Client: The site on this YolD-like protein is largely helical and crowded with acidic side chains, which are costly to pull out of water unless they find new partners. How should an antibody Fv cover it?

The target sequence is: MRTAKPWPDEGRLKPNEEDEIKRVIALQLMRPVIEDNRQKLLEHKGVLQRAYRMTLEVFAQRTSEELQRERRRLSNERIHVRQVVPRRGMIVMSYTCRSFPGELELTHQEAEYLREQLIDDYIEFFFGRKS

The starting design is: VH: QVQLTESGPGLVAPSQSLSITCTVSGFSSHYSRDHWVRQPPGKGLEWLVVITQFGKTIYNSALKSRLSISKDNSKSQVFLKMNSLQTDDTAMYYCARQGNLFYWGQGTTLTVSS VL: DIELTQSPATLSVTPGDSVSLSCRASQSVSSKLHWYQQKSHESPRLLIKYASTLQSGIPSRFSGSGSGTDFTLSINSVETEDFGMYFCQQLSLRSYTFGGGTKLEIK

Consultant: Every structure and binding effect here is a computed prediction, not a measurement. Binder residues carry VH or VL and are numbered sequentially along each chain; unprefixed residues are the target's. Each trial is compared with the parent sequence, the best design so far.

Client: We are deciding what to keep, so should VH F27R bind worse than the starting design?

Consultant: Yes, it is predicted to bind worse. The CDR-H1 phenylalanine rests against N16 and D19, whereas arginine keeps only N16 and forms no salt bridge. VH V2 also leaves P15, and VL L91 loses its backbone hydrogen bond to Y113.

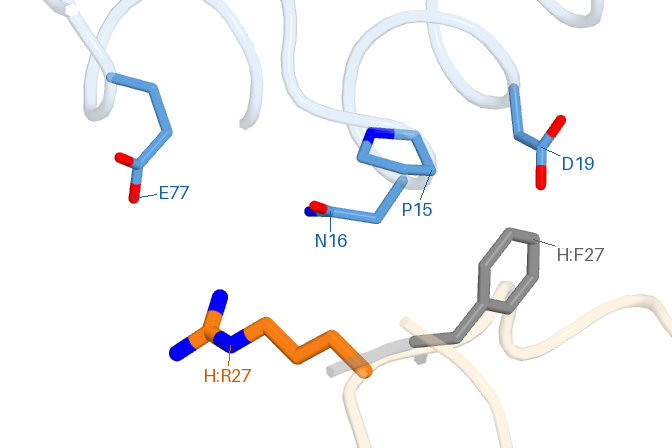
VH F27R is shown near P15, N16 and D19, with the old side chain gray, the new one orange and target residues blue. Throughout, dashed lines are the polar contacts of just the one model drawn; the discussion ignores those that don't recur across predictions.

Client: Describe the affinity change from VH Y31I, VH F54Y and VL L91F.

Consultant: Predicted affinity falls. VH I31 adds E20 to its R23 contact, VH Y54 hydrogen-bonds to R62, and VL F91 still holds Y113. VH R33 loses Q117, but no single substitution can be blamed.

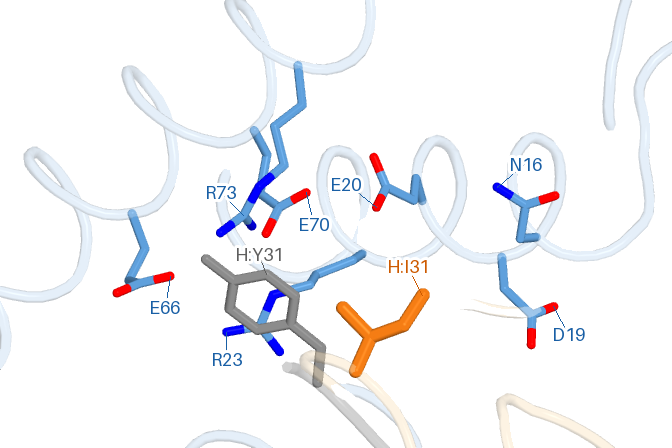
VH Y31I is shown near E20 and R23.

Client: Are VH K56H, VL Y50H and VL L93M likely to strengthen binding?

Consultant: No, they are expected to weaken it greatly. VL M93 leaves the leucine's patch of Y113, E116 and Q117 for D120 and E124, and VL H50 loses E110. VH H56 bonds to the E124 backbone but largely gives up a positive charge. Any of these could contribute.

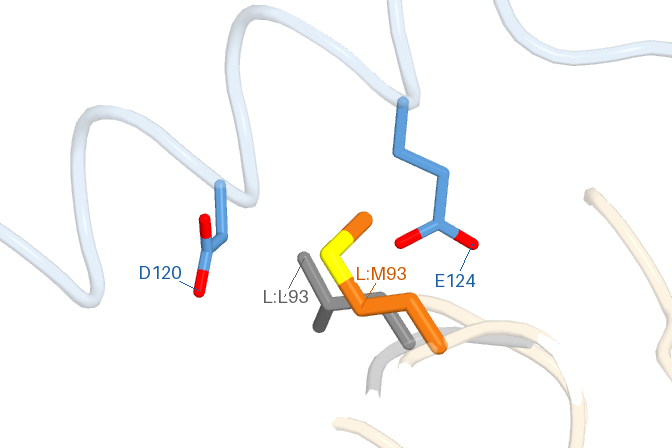
VL L93M is shown near D120 and E124, with the old binder laid onto the new pose.

Client: Tell me what VH S32V, VH G99N and VL L91G do to affinity.

Consultant: They lower predicted affinity sharply. In the parent sequence, VH S32 makes no lasting contact, VH G99 grazes D19 and Q117, and VL L91 lies against Y113. The variant cannot be placed reliably, so contacts cannot identify the cause.

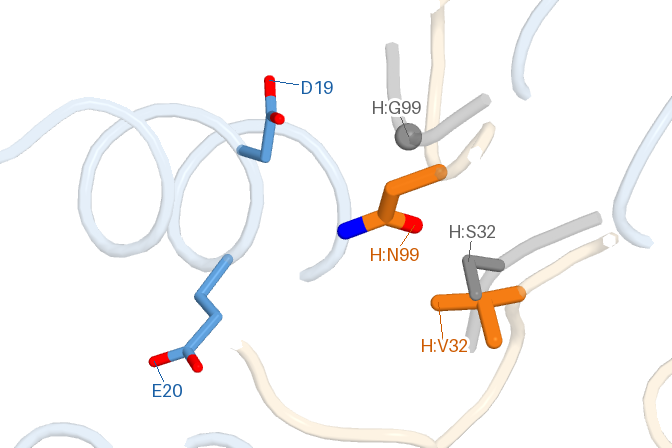
VH G99N and VH S32V are shown near D19 and E20.

Client: Is the VH K56Y variant a stronger binder than the parent sequence?

Consultant: No, it is modelled as far weaker. Tyrosine keeps the lysine's E124 contact and adds a backbone hydrogen bond, so contacts do not explain the drop. Losing positive charge beside an acidic helix might, which also fits the earlier histidine.

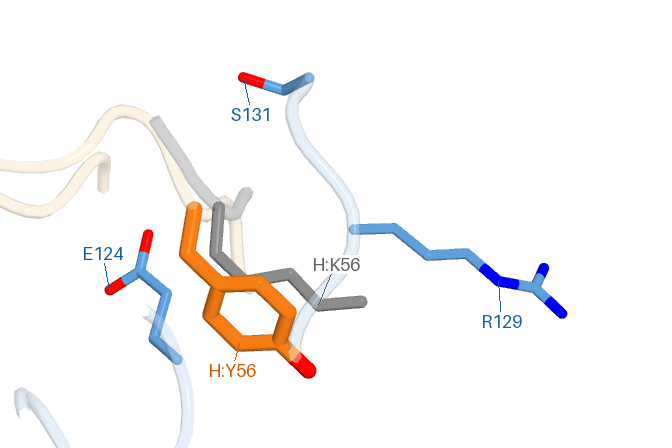
VH K56Y is shown near E124, R129 and S131.

Client: Should VH Q53N bind worse?

Consultant: No, predicted binding is about the same. The shorter amide loses the glutamine's hydrogen bond and packing with D121, and VH R33 leaves Q117. That bond appears dispensable. The parent sequence stays.

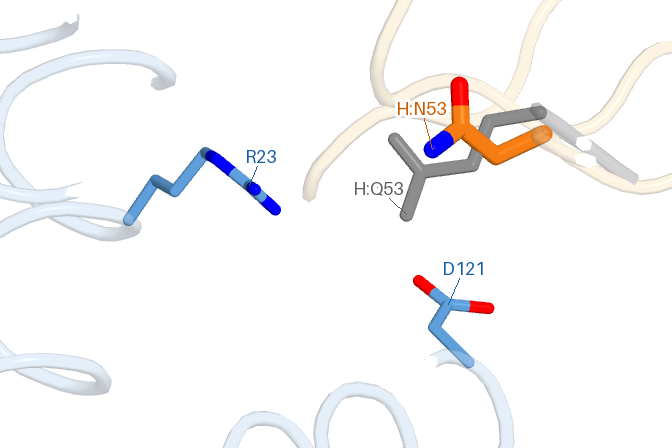
VH Q53N is shown near R23 and D121.

Client: How does affinity change with VH Q53P, VH F54T and VL L91I?

Consultant: Predicted affinity rises, and all three enter the parent sequence. In CDR-H2, proline gives up the D121 hydrogen bond, while threonine touches D121 and E124 in place of the ring's R62, D121 and F125. VL I91 holds Y113 as leucine does. VH K56 gains a salt bridge to D120, a plausible source of the gain, though no substitution is isolated.

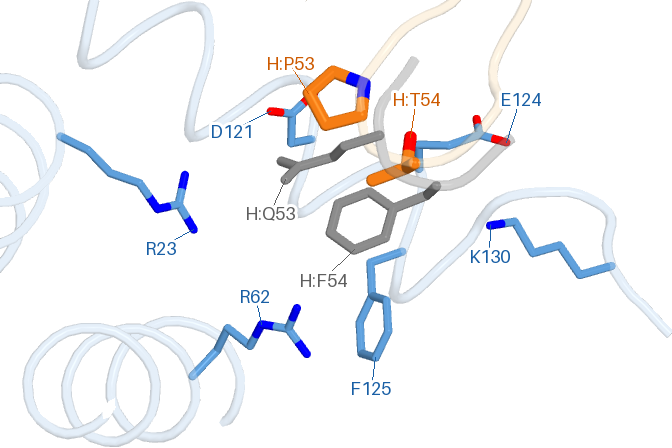
VH F54T and VH Q53P are shown near R62, D121, E124 and F125.

Client: Is VH G99N alone likely to strengthen binding?

Consultant: Yes, that is the prediction, and it is carried forward. Where glycine only brushes D19, the CDR-H3 asparagine packs and hydrogen-bonds, its amide supplying a donor that suits an acid. VH H30 gains a bond to E70, while VH F27 leaves D19. The earlier setback involving this substitution probably reflects its companions or the different parent sequence.

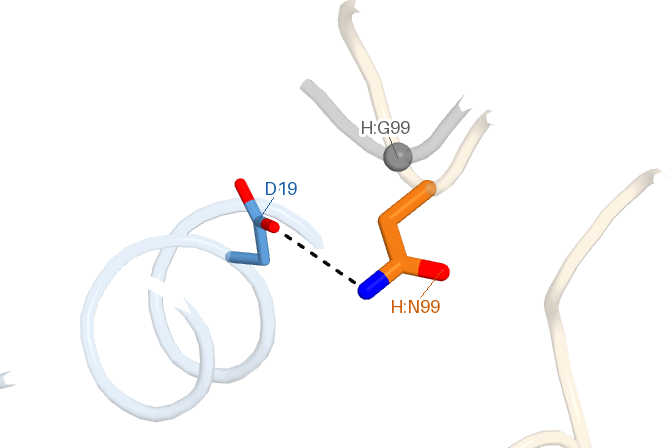
VH G99N is shown beside D19.

Client: What does VH H30F do to affinity?

Consultant: It lowers computed affinity. Both rings lie against R73, but phenylalanine lacks the nitrogens that let histidine hydrogen-bond to E70 and R73. Those bonds seem to outweigh a new contact between VH T54 and F125.

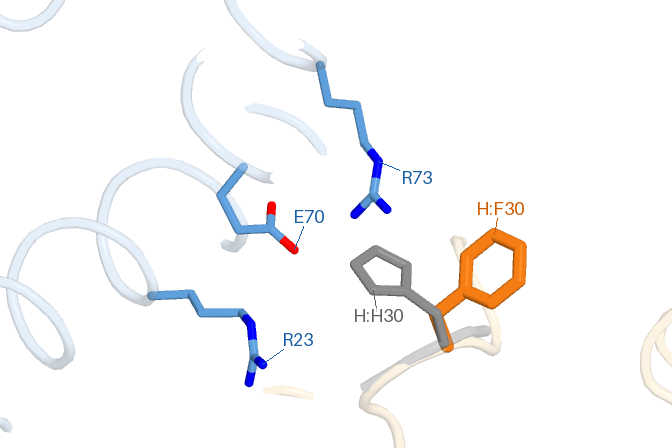
VH H30F is shown near E70 and R73.

Client: Do VH T54Y, VL I91V and VL L93E make a stronger binder?

Consultant: No, a much weaker one is predicted. VH Y54 reaches R62 and F125, but VL V91 loses the backbone bond to Y113, and VL E93 leaves the leucine's patch, perhaps repelled by E116. VH R33 and VH K56 both lose their bridges to D120. The blame cannot be divided.

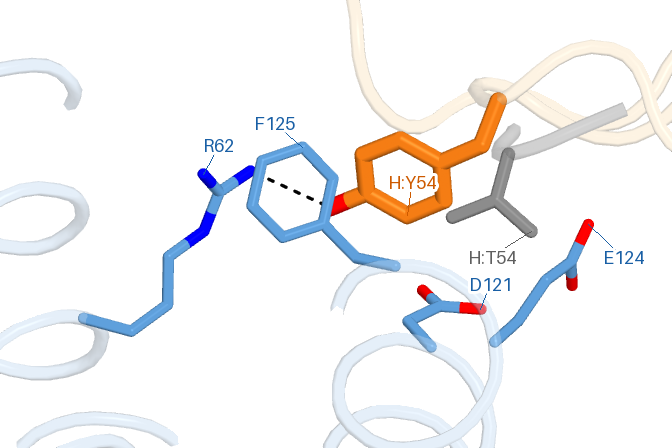
VH T54Y is shown near R62, D121, E124 and F125.

Client: Should VL K49W bind worse than the parent sequence?

Consultant: Yes, it is expected to. This framework lysine pairs with E110, despite the like charge of K22 nearby. Tryptophan touches E110 and Y113 without that salt bridge, and the binder shifts, with VH R33 trading D120 for E124. The charge pair may help position the Fv.

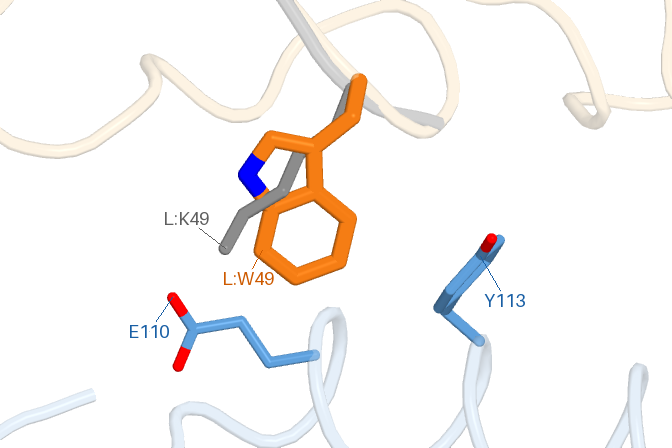
VL K49W is shown near E110 and Y113, with the old binder laid onto the new pose.

Client: Describe the effect of VH F27T, VH P53T and VH N99R.

Consultant: Predicted affinity holds steady, so the parent sequence stays. VH R99 exchanges the D19 hydrogen bond for one to N16 and a salt bridge with E20. The threonines only skim N16 and D121, where their predecessors pack. Gains and losses may cancel.

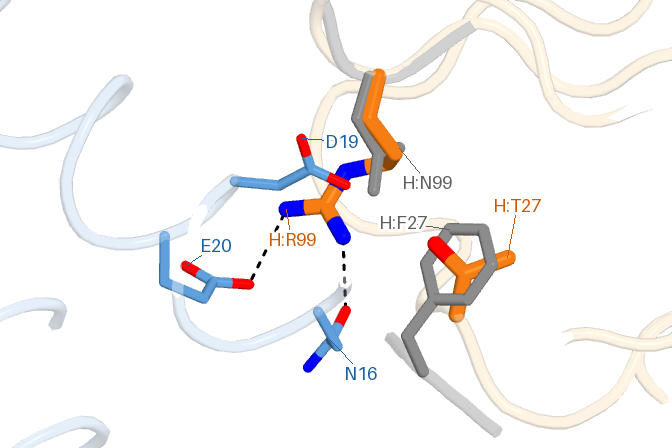
VH N99R and VH F27T are shown near N16, D19 and E20.

Client: Is VL L93G likely to strengthen binding?

Consultant: No, modelled binding weakens greatly. Glycine removes the CDR-L3 side chain that covers Y113, E116 and Q117. The D120 bridges from VH R33 and VH K56 also vanish, suggesting that this leucine steadies the wider interface.

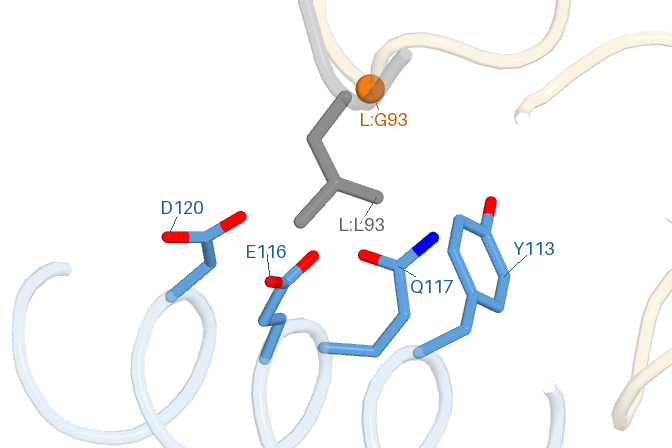
VL L93G is shown near Y113, E116, Q117 and D120.

Client: Tell me what VH R33E does to affinity.

Consultant: It cuts predicted affinity severely. Arginine lies against Q117 and bridges D120 and D121. Glutamate yields no dependable placement, probably because it brings negative charge to those same acids.

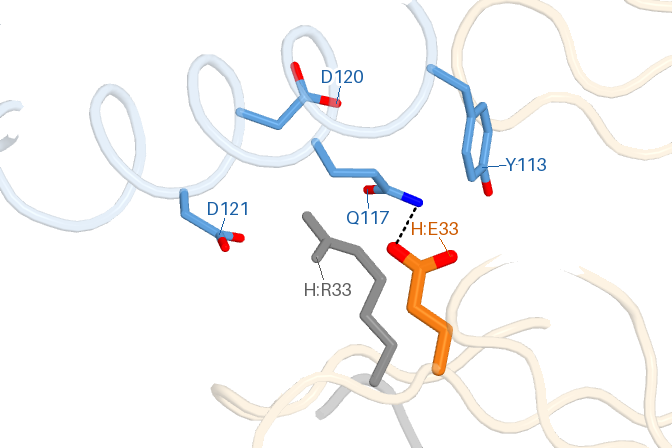
VH R33E is shown near Q117, D120 and D121.

Client: Is the VH F27L variant a stronger binder?

Consultant: Yes, it is predicted to be stronger, and it is kept. Phenylalanine packs against N16, whereas leucine only grazes N16 and D19. The contacts do not explain the gain.

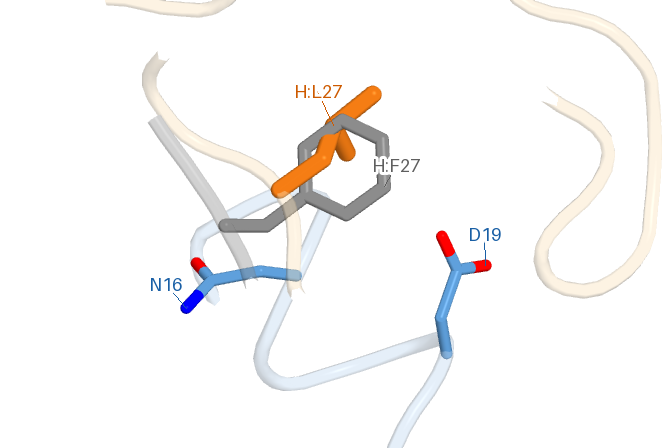
VH F27L is shown near N16 and D19.

Client: Which design is best overall?

Consultant: The one carrying VH F27L, VH Q53P, VH F54T, VH G99N and VL L91I. It is predicted to bind far better than the start, with a confidently modelled interface.

Its sequence is: VH: QVQLTESGPGLVAPSQSLSITCTVSGLSSHYSRDHWVRQPPGKGLEWLVVITPTGKTIYNSALKSRLSISKDNSKSQVFLKMNSLQTDDTAMYYCARQNNLFYWGQGTTLTVSS VL: DIELTQSPATLSVTPGDSVSLSCRASQSVSSKLHWYQQKSHESPRLLIKYASTLQSGIPSRFSGSGSGTDFTLSINSVETEDFGMYFCQQISLRSYTFGGGTKLEIK

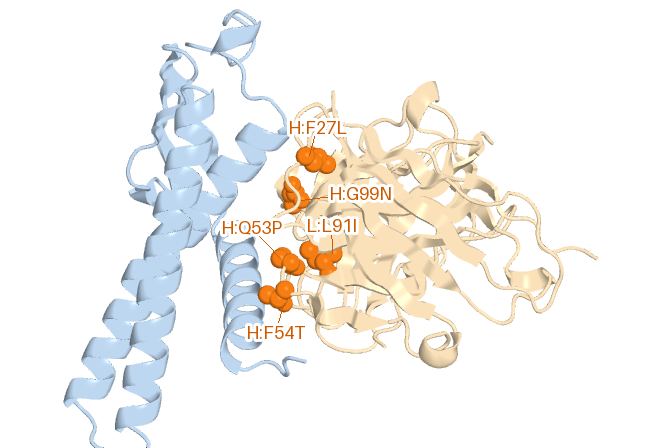
The whole final complex shows the target in pale blue and the binder in pale orange, with side chains that differ from the start as orange spheres.

Client: What does this target want from a binder?

Consultant: The predictions favor positive charges facing its acids: VH R33 at D120 and D121, VH K56 at D120, and VL K49 at E110. They also favor nonpolar cover around Y113, most clearly from VL L93, alongside VL I91 and VL Y50. VL K32 pairs with E116 and VH Q98 bonds to Y113, though neither is varied.

Polar side chains suit VH H30, facing E70 and R73, and VH N99, beside D19, although the final model keeps only that asparagine's packing. Leucine is preferred at VH 27, and the compact VH P53 and VH T54 are supported only in combination with VL I91.

The predictions argue against removing or reversing the paired charges, stripping away VL L93, or putting a nonpolar ring at VH 30. Positive charge without a partner, as at VH 27, is not favored, and an extra hydrogen bond does not by itself promise better predicted binding.